# Reading side-chain swaps in an antibody against HPr

The surface this antibody Fv covers on phosphocarrier protein HPr, from Pseudomonadota, takes in the N-terminus, neighbouring β-strands, a loop and the start of a helix. Every structure and every effect on binding here is a model's informed guess, with nothing measured.

Target sequence: MIKKKLTITNQLGLHARASMKLHDLANRFESRVNIQTSTTCIDAKDILEIMSLAASKGSDITLTCDGPDEKSAINDISRLIENKFDEE

Starting antibody: VH: EVQLVESGGGLVQPGGSLRLSCAASGFTYDDFSFHWVRQAPGKGLEWVAYIFDGSAFISYADSVKGRFTISADTSKNTAYLQMNSLRAEDTAVYYCAREEWVEQGEGYYESTKYFTYWGQGTLVTVSS VL: DIQMTQSPSSLSASVGDRVTITCRASQSISDYLAWYQQKPGKAPKLLIYSASSLQSGVPSRFSGSRSGTDFTLTISSLQPEDFATYYCQQYYRAPFTFGQGTKVEIK

Structure prediction before any mutation:
């Protein structure tokens, strides 16, 4: 299991398009992928759970990956988030 | 110093319930991973369940799915195993086990996934 | 589920003997394999991680190796304190299955 603390920095946060990009990327990996705030933990392979998180710009999250490809998963997913979901 | 102390073992009839506890000390807040491993008398080790990061990830062995529930209370640094619908084949010493967490740089933390730390075990006997 | 087949189930050896214990995974697990030692009435103790890495405080007479899905624990010169049961465990994916164990006894 590997985890990384991140901050949402894109203007629209985890809106529908950003959430779909996260969902699609997370589903490329065998590892389980969770995103956690101070109050909520969601499965990043479930688009409805991602949308329910409603994370806005400035939200602190913890990305957690667990599985055989966890290092690739956390690297690629954290890069997507750090690159503002390729929207800016 | 890292310590794990199991409690809550005892004698129970088939179909009964027990709750095991694993109290941890000497671990940091970011090390919320607990495993349960059991050993039937004269038998080998069997991994039972894990919980990571409070409830972020939970997994069970097929032999206990639907009957056992793992949980953690992070404020008490304690893991629990609620065992329901107990069967004779659940008779075992139950160990609490934990891995190490290592900072990998660049804000990453990684679980070693192998068990560096073990408690003393608590005996559960399921018998009429 | 990944099955771990450990052999032999028991062996008898004398102090000073070289001991070899094998463990086979039912599928690729990379190097995600650990070896544990357990003495009667005690919790297991970690010996080897990542197939071949020696845990801190473990004597250098213990070694581990991998060839594909076959893993080996070797004790180069058996000591009196090494009479115990040894287990392999994969930690590639849950459920984190153990081998059946190998009991090393005094000849």
């Amino acid at each position: 299991m590997i985890k990384k603390k991140l901050t949402i920095t894109n203007q629209l946060g985890l809106h529908a398009r950003a959430s779909m990009k996260l969902h699609d990327l997370a589903n490329r990996f065998e590892s389980r992928v969770n995103i956690q705030t101070s109050t909520t933990c969601i499965d990043a392979k479930d688009i409805l759970e991602i949308m329910s998180l409603a994370a806005s710009k400035g939200s602190d999250i913890t990305l957690t990956c667990d599985g055989p490809d966890e290092k690739s998963a956390i690297n690629d997913i954290s890069r997507l988030i750090e690159n503002k979901f390729d929207e800016e | 110093e890292v310590q794990l102390v199991e409690s809550g073992g005892g004698l129970v009839q088939p179909g009964g319930s027990l709750r095991l506890s694993c109290a941890a000390s000497g671990f940091t807040y970011d090390d919320f991973s607990f495993h349960w491993v059991r050993q039937a008398p004269g038998k080998g080790l069997e991994w039972v369940a894990y919980i990571f990061d409070g409830s972020a990830f939970i997994s069970y062995a097929d032999s206990v799915k639907g009957r056992f529930t793992i949980s953690a209370d992070t404020s008490k640094n304690t893991a629990y195993l609620q065992m329901n619908s107990l069967r004779a084949e659940d008779t075992a010493v139950y160990y609490c086990a934990r891995e190490e967490w290592v900072e990998q740089g660049e804000g990453y933390y990684e679980s070693t996934k192998y068990f560096t730390y073990w408690g003393q075990g608590t005996l559960v006997t399921v018998s009429s | 589920d990944i099955q771990m087949t450990q052999s032999p189930s028991s062996l008898s050896a004398s102090v000073g003997d070289r001991v070899t214990i094998t463990c086979r995974a039912s599928q690729s697990i990379s190097d995600y394999l650990a070896w544990y030692q357990q003495k009667p009435g005690k919790a297991p103790k970690l010996l080897i991680y990542s197939a071949s890495s020696l845990q801190s405080g473990v004597p250098s007479r213990f070694s581990g190796s991998r060839s594909g899905t076959d893993f080996t624990l070797t004790i180069s010169s058996l000591q009196p304190e090494d009479f115990a049961t040894y287990y392999c465990q994969q930690y590639y994916r849950a459920p984190f299955t153990f081998g059946q164990g190998t009991k090393v006894e005094i000849k």

H: and L: mark the antibody's heavy and light chains, each numbered sequentially, and residues without a prefix belong to HPr. Each variant is made from and compared with the template, the best design so far.

## 1. H:S111Q

What does a longer polar side chain do in CDR-H3?

Prediction: The swap is neutral. Like serine, H:Gln111 pairs its backbone with Met1 and rests against it. It adds a hydrogen bond to Met1's backbone, and H:Gly107 gains one with Lys5, but the H:Asp53–Lys3 salt bridge goes. The template stays.

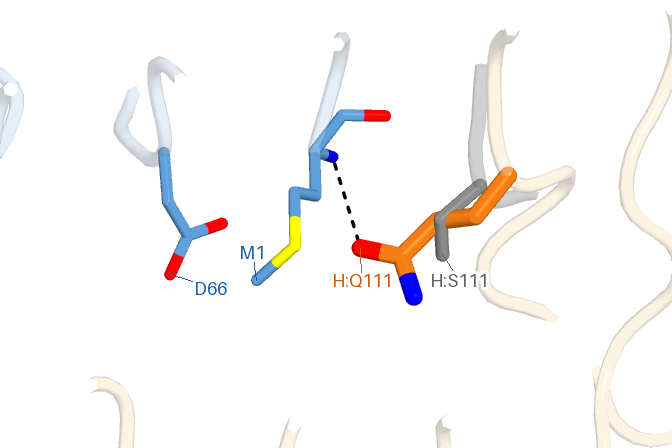
H:S111Q near Met1 and Asp66, with the old side chain gray, the new one orange and target residues blue. Throughout, dashed lines are the polar contacts of just the one model drawn; some don't hold up in repeat predictions, and the text doesn't count them.

## 2. H:F52S + H:K113Y

What if CDR-H2 loses a ring and CDR-H3 gains one?

Prediction: Predicted binding is weaker. In the template, H:Phe52 lies against Met1 and H:Lys113 forms a salt bridge with Glu70. Serine offers little hydrophobic surface and tyrosine no charge, so either could be responsible. The variant cannot be placed reliably on HPr.

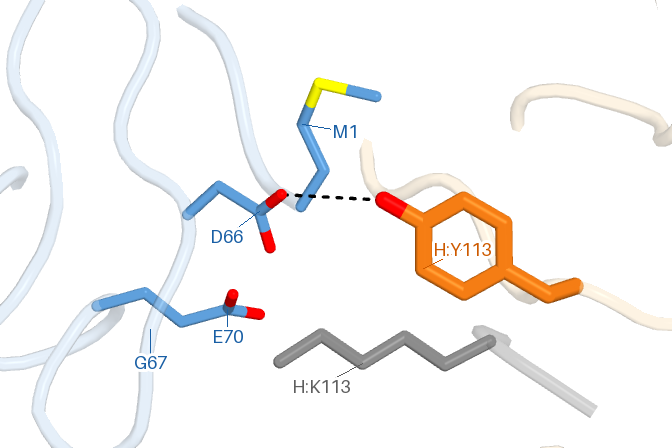
H:K113Y with Met1, Asp66, Gly67 and Glu70.

## 3. H:D30G + H:I58L + H:Y108N + H:K113E

How do these swaps across the heavy-chain loops fare?

Prediction: They bring a large predicted loss and leave the binding position uncertain. H:Asp30 and H:Ile58 have little contact to lose, but H:Tyr108 covers Ile2, Lys4 and Ile74 and hydrogen-bonds to Asn75. Asparagine probably cannot fill that space, and H:Glu113 could repel Glu70.

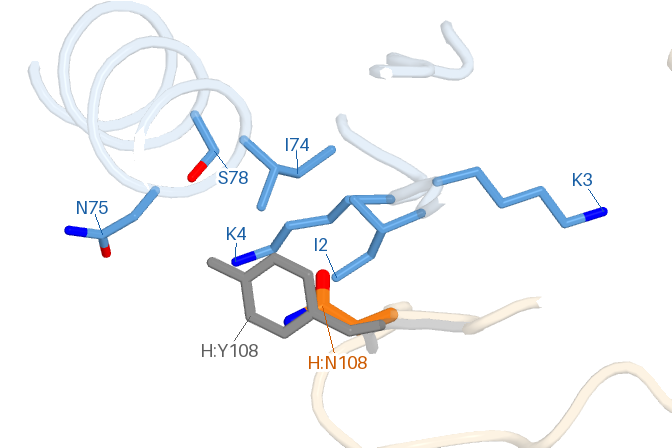
H:Y108N with Ile2, Lys4, Ile74 and Asn75.

## 4. H:F52I + H:G107L

What comes of branched hydrophobic side chains here?

Prediction: Predicted affinity is about the same, so neither swap is kept. H:Ile52 meets Met1 as phenylalanine does, suggesting that a ring is not essential. Where glycine only grazes Lys3, Lys4 and Lys5, H:Leu107 leans on Lys5 and hydrogen-bonds with it, backbone to backbone.

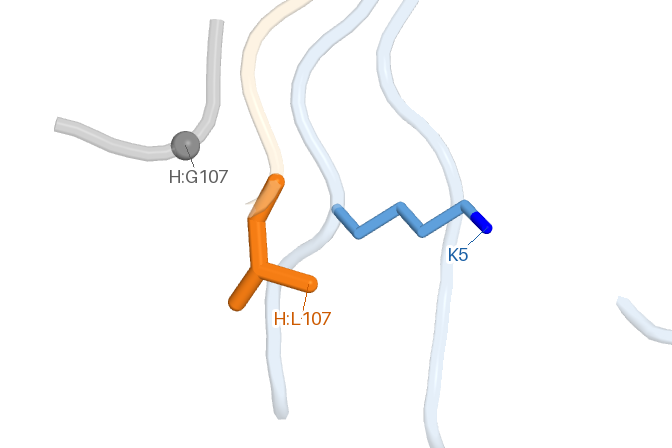
H:G107L beside Lys5.

## 5. H:D30N + H:Q104L + H:Y109P + H:K113D

How does the antibody respond to this set, with a proline in CDR-H3?

Prediction: The set is predicted to be deleterious, and no dependable complex emerges. H:Asp30 and H:Gln104 have no lasting contacts, whereas H:Tyr109 rests on Lys3 and pairs with its backbone. Proline lacks an amide hydrogen and may disrupt this pairing, while aspartate replaces Glu70's positive partner with a like charge.

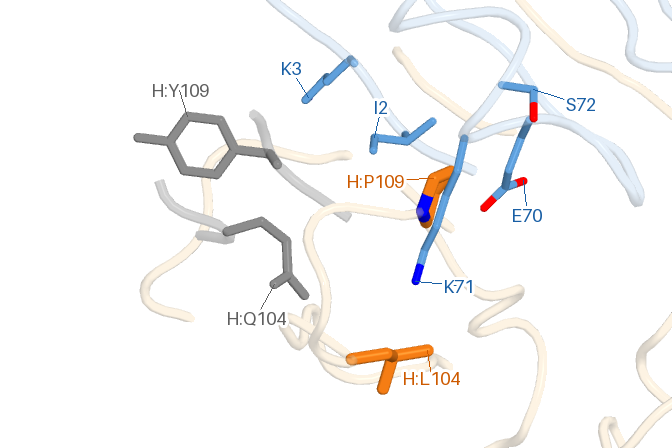
H:Y109P and H:Q104L laid onto the template's pose, with Ile2, Lys3, Glu70 and Lys71.

## 6. H:F57Y + H:Q104N

What do an added hydroxyl and a shorter amide change?

Prediction: The pair is predicted to be neutral and is not kept. H:Tyr57 retains phenylalanine's contacts with Met1, Arg32, Asn34, Thr64 and Asp66, adding hydrogen bonds to the backbones of Arg32 and Thr64. H:Asn104 just brushes Ile2. Possibly offsetting this, the H:Asp53–Lys3 and L:Arg93–Glu30 salt bridges and the L:Tyr92–Pro68 contact disappear.

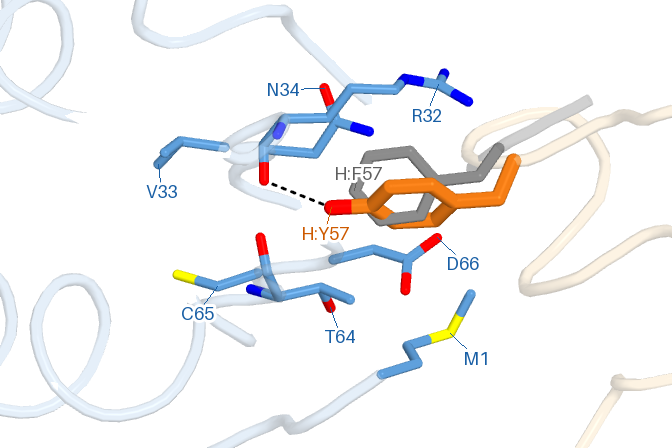
H:F57Y among Met1, Arg32, Asn34, Thr64 and Asp66.

## 7. H:F52W + H:F57H

What happens with different rings in CDR-H2?

Prediction: Predicted affinity is lower. Both phenylalanines touch Met1, and H:Phe57 also spreads across the adjacent strands. Tryptophan may be too bulky, or histidine too small and polar, but the modelled placement is too uncertain to tell.

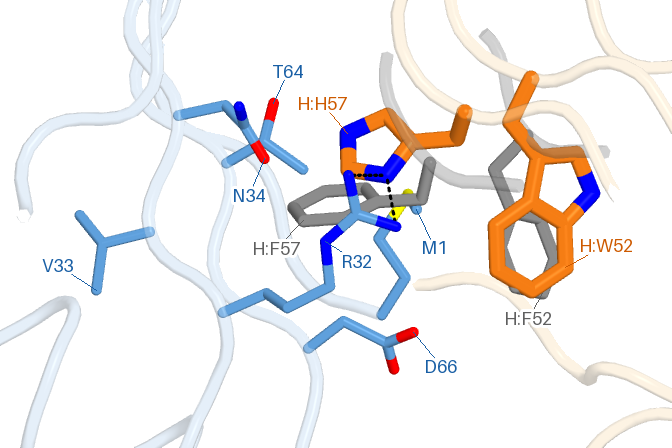
H:F52W and H:F57H with Met1, Arg32, Asn34, Thr64 and Asp66.

## 8. H:I58T

What does a smaller, more polar residue do here?

Prediction: Expected binding hardly moves, and the template stands. Isoleucine and threonine both merely skim Arg32, so this side chain seems to matter little, although neighbouring H:Phe57 loses touch with Asp66.

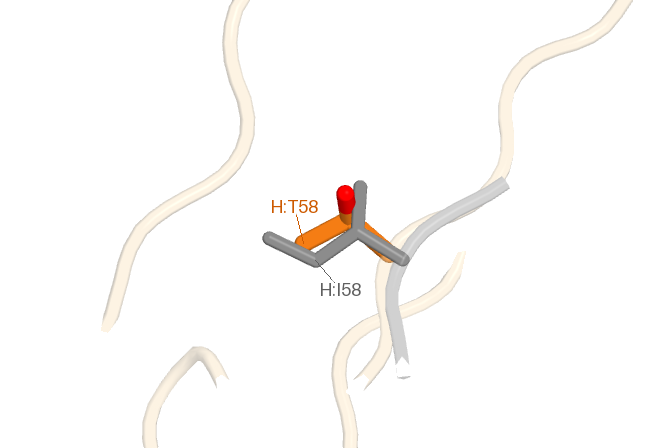
H:I58T, with no target residue close enough to draw.

## 9. H:Y50F

What follows from removing this CDR-H2 hydroxyl?

Prediction: There is no clear predicted gain or loss, and tyrosine stays. Its hydrogen bonds to Arg32 and Asp66 go, as do the H:Asp53–Lys3 bridge and the H:Glu110–Ile2 contact. H:Phe50 and H:Lys113 now press on Met1, which may compensate.

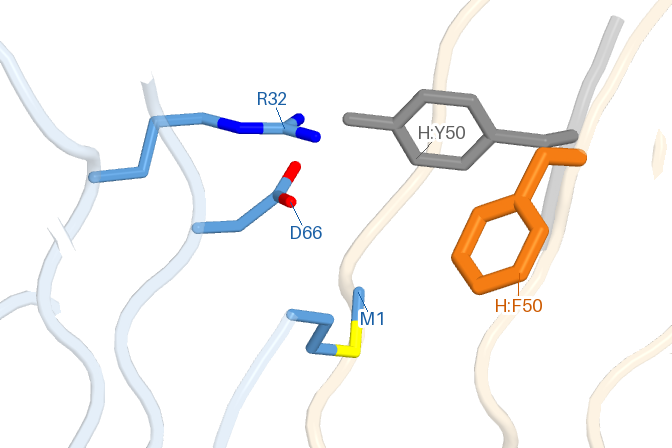
H:Y50F with Met1, Arg32 and Asp66.

## 10. H:F57Y + H:K113H

How does this tyrosine fare alongside a histidine in CDR-H3?

Prediction: The combination is expected to hurt, and its position on HPr is unresolved. Tyrosine preserves the broad contact of H:Phe57 in variant 6, so suspicion falls on histidine, a mostly uncharged ring replacing the flexible lysine that reaches Glu70.

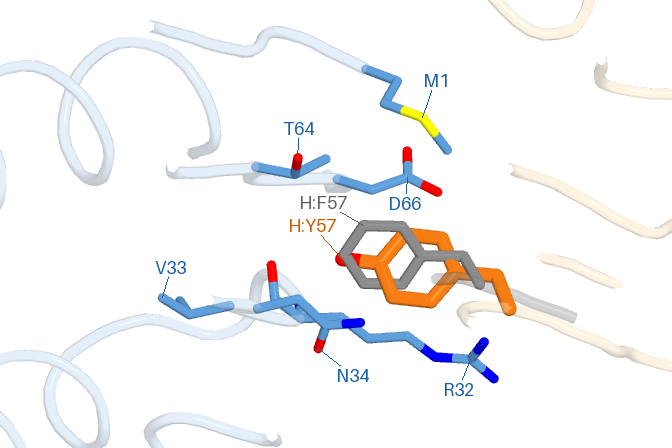
H:F57Y beside Met1, Arg32, Asn34, Thr64 and Asp66.

## 11. H:F57Y + H:Q104E + H:K113H + L:R93S

What if two changes of charge join that pair?

Prediction: Predicted binding is again weaker than the template's, with no trustworthy placement. H:Gln104 has no regular partner, but serine cannot reproduce L:Arg93's salt bridge to Glu30. The pair from variant 10 could explain the result by itself.

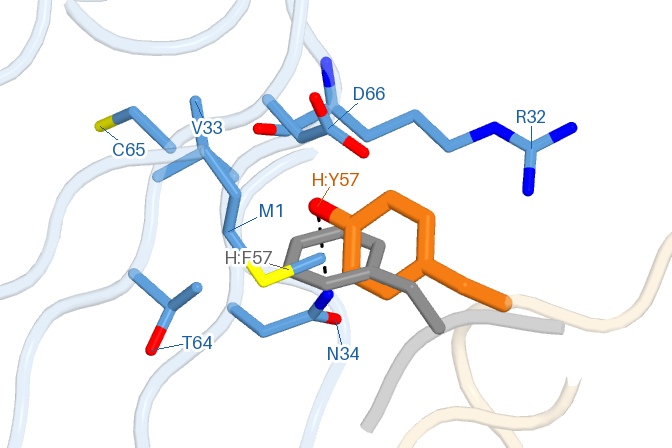
H:F57Y with Met1, Arg32, Asn34, Thr64 and Asp66.

## 12. H:F52Y

What does a hydroxyl on this CDR-H2 ring do?

Prediction: Predicted affinity is higher, and H:Tyr52 enters the template. It sits against Met1 as phenylalanine does. H:Gly107 gains a backbone hydrogen bond with Lys5, while Lys3 loses its contacts with H:Asp53 and H:Trp101. The hydroxyl has no evident target partner, so the contacts leave the gain unexplained.

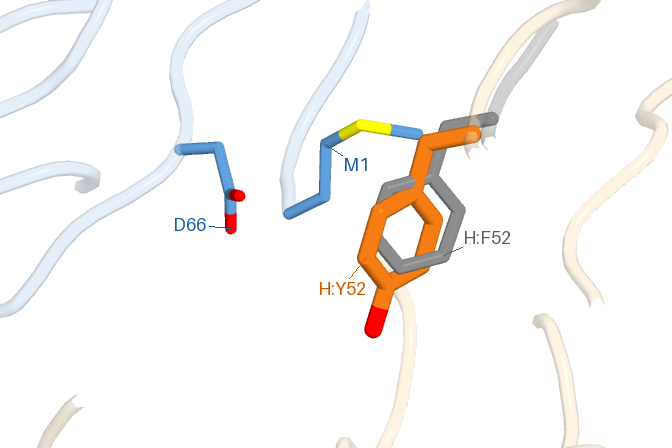
H:F52Y near Met1 and Asp66.

## 13. H:S111V + L:R93K

How do a valine in CDR-H3 and a lysine in CDR-L3 compare?

Prediction: The result is a predicted loss. H:Val111 keeps the backbone bond with Met1 and adds packing, and L:Lys93 keeps the Glu30 bridge. H:Asp31 leaves Lys3, but H:Trp101 returns to it, H:Tyr108 bonds to Asn75 and H:Lys113 touches Met1. These contacts offer no clear cause.

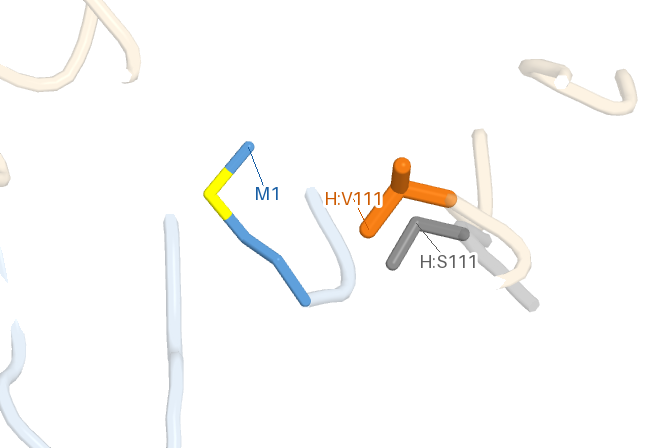
H:S111V beside Met1.

## 14. H:S33T + H:A56I

What do larger side chains do in CDR-H1 and CDR-H2?

Prediction: The pair is predicted to be beneficial, and both swaps are carried forward. H:Ala56 offers only a backbone hydrogen bond to Asn34, whereas isoleucine lies across Asn34, Gln36 and Cys41. H:Thr33 comes just within reach of Met1, and the H:Glu110–Lys71 bridge is lost. Wider coverage of the sheet is a plausible cause, though neither swap is tested alone.

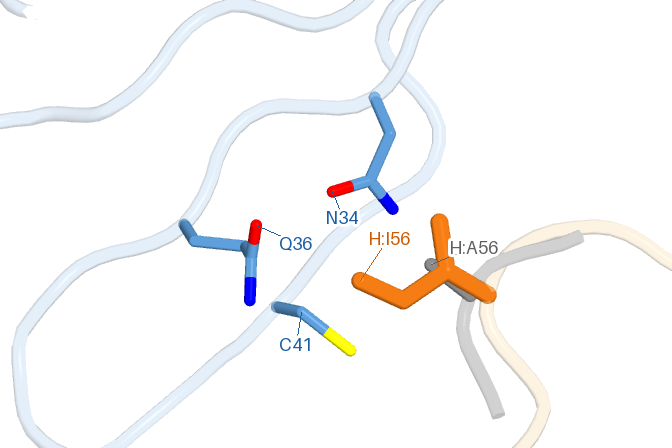
H:A56I with Asn34, Gln36 and Cys41.

## 15. H:F32Y + H:E100D + H:K113N + L:P95S

What is the effect of these swaps across both chains?

Prediction: Predicted binding is much stronger, and all four join the template. H:Lys113, by now bridging Asp66 and Glu70, becomes an asparagine that only grazes Met1. The other three positions have no sustained target contact before or after.

H:Trp101 gains packing on Ile2 and Lys3, and L:Tyr32 hydrogen-bonds to Lys71, while the L:Tyr92–Pro68 and L:Arg93–Glu30 contacts go. The loops may be settling into a better fit, but no single swap can take the credit. The lysine's salt bridges appear dispensable in this setting.

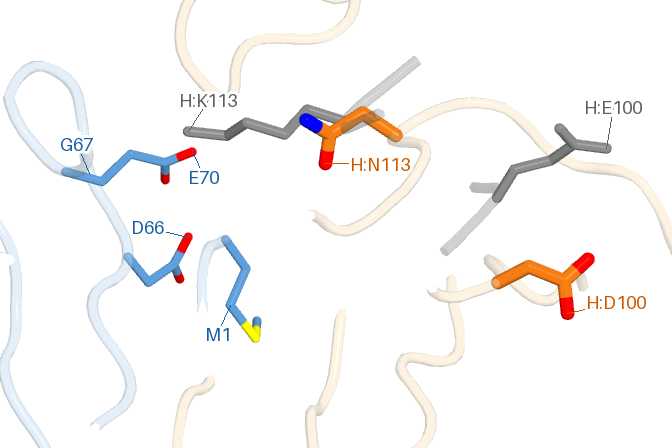
H:K113N and H:E100D with Met1, Asp66, Gly67 and Glu70.

## 16. H:G107Q + H:Y109R + H:S111P + L:R93E

What happens when alternating CDR-H3 residues change along with a light-chain charge?

Prediction: Predicted affinity is far lower, and the complex is poorly defined. In the template, H:Gly107, H:Tyr109 and H:Ser111 pair backbones with Lys5, Lys3 and Met1, like an extra β-strand. Proline could break that pattern, and arginine would bring positive charge to the lysines. L:Arg93's packing and hydrogen bond at Pro68 are also at risk.

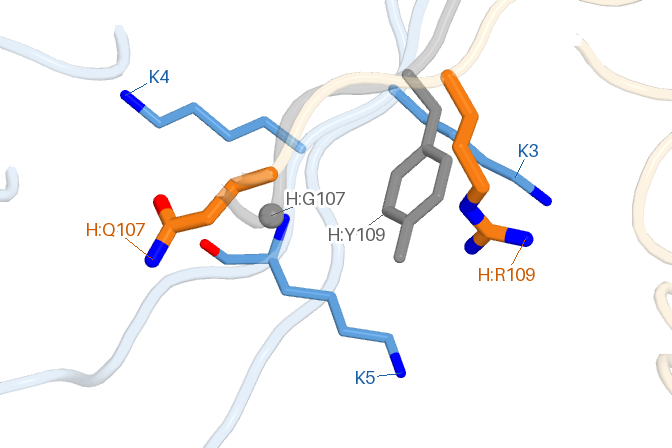
H:Y109R and H:G107Q with Lys3, Lys4 and Lys5.

## 17. H:Y52F + H:I56L + H:G107N + H:S111D

How do these swaps in CDR-H2 and CDR-H3 play out?

Prediction: They are expected to hurt badly. H:Asn107 and H:Asp111 keep the backbone pairing, and H:Phe52 touches Thr64 as well as Met1, though it undoes variant 12. H:Leu56 scarcely reaches Cys41, where isoleucine covers it and Asn34. H:Ser55 picks up Asn34 and Thr64, but the H:Asp31–Lys3 bridge, L:Tyr32–Lys71 bond and L:Arg93–Pro68 packing vanish, suggesting a less favorable seating.

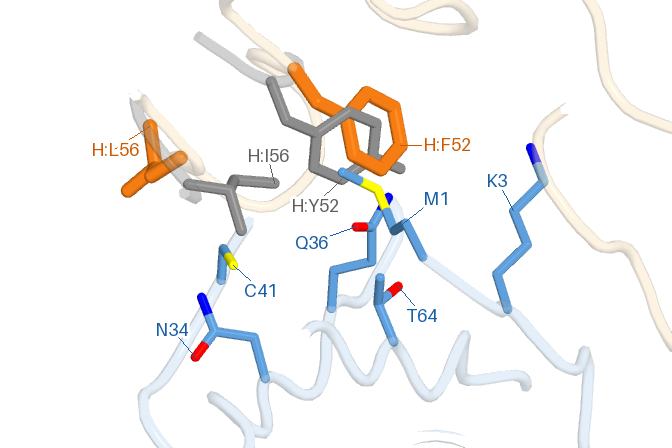
H:Y52F and H:I56L with Met1, Asn34, Cys41 and Thr64.

## 18. H:G107I + H:N113F

What does added hydrophobic bulk do in CDR-H3?

Prediction: The predicted loss is large. H:Ile107 keeps the backbone bond with Lys5, and H:Phe113 presses on Met1 more than asparagine does. However, L:Arg93 and L:Ala94 lose their packing on Pro68 and Gly67. The ring may push the light chain away, though isoleucine could also strain a loop shaped around glycine.

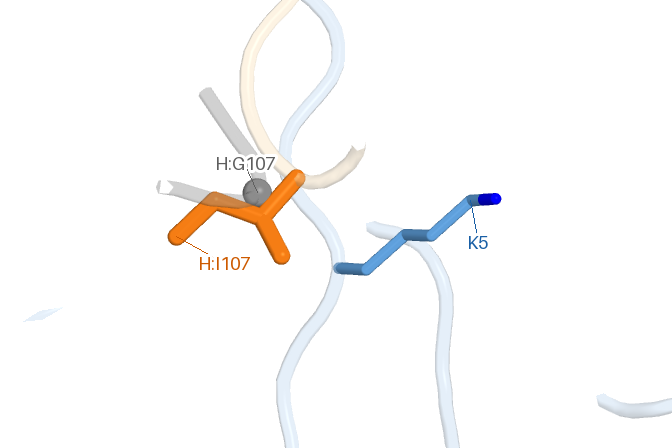
H:G107I beside Lys5.

## What does HPr want from a binder?

The best design is variant 15, with far stronger predicted binding than the start and a confidently modelled interface. It carries H:F32Y + H:S33T + H:F52Y + H:A56I + H:E100D + H:K113N + L:P95S.

Final antibody: VH: EVQLVESGGGLVQPGGSLRLSCAASGFTYDDYTFHWVRQAPGKGLEWVAYIYDGSIFISYADSVKGRFTISADTSKNTAYLQMNSLRAEDTAVYYCAREDWVEQGEGYYESTNYFTYWGQGTLVTVSS VL: DIQMTQSPSSLSASVGDRVTITCRASQSISDYLAWYQQKPGKAPKLLIYSASSLQSGVPSRFSGSRSGTDFTLTISSLQPEDFATYYCQQYYRASFTFGQGTKVEIK

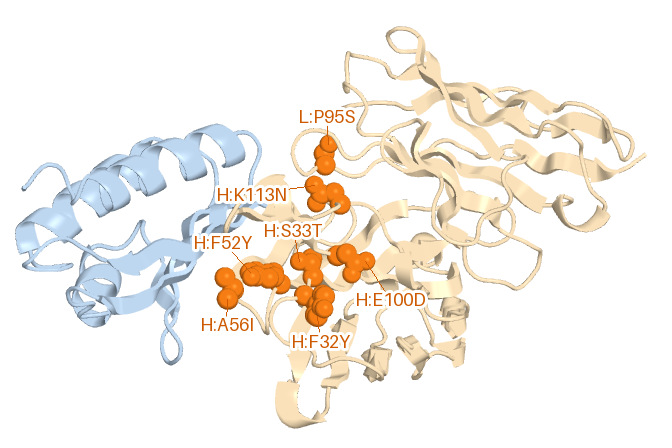
The final complex, with HPr pale blue, the antibody pale orange and side chains that differ from the start as orange spheres.

The predictions favor a CDR-H3 that runs along HPr's first strand, with H:Gly107, H:Tyr109 and H:Ser111 pairing backbones with Lys5, Lys3 and Met1. Aromatic side chains flank this pairing: H:Trp101 over the first three residues, and H:Tyr108 over Ile2, Lys4 and Ile74.

In CDR-H2 they favor tyrosine at H:52 against Met1, a phenylalanine or tyrosine ring at H:57 across the sheet, and isoleucine at H:56 on Asn34 and Cys41. Polar partners complete the rim, with H:Asp31 at Lys3, H:Tyr32's light-chain namesake L:Tyr32 at Lys71, and L:Arg93 at Pro68. H:Tyr50 bonds to Arg32 and Asp66, though its hydroxyl seems optional.

At H:113, the best design has a small, neutral amide, and every variant with a ring or an acid there has weaker predicted binding. The predictions also argue against proline in the paired stretch, shrinking H:Tyr108, and serine or tryptophan at H:52. All these warnings come from combined swaps, so each is tentative.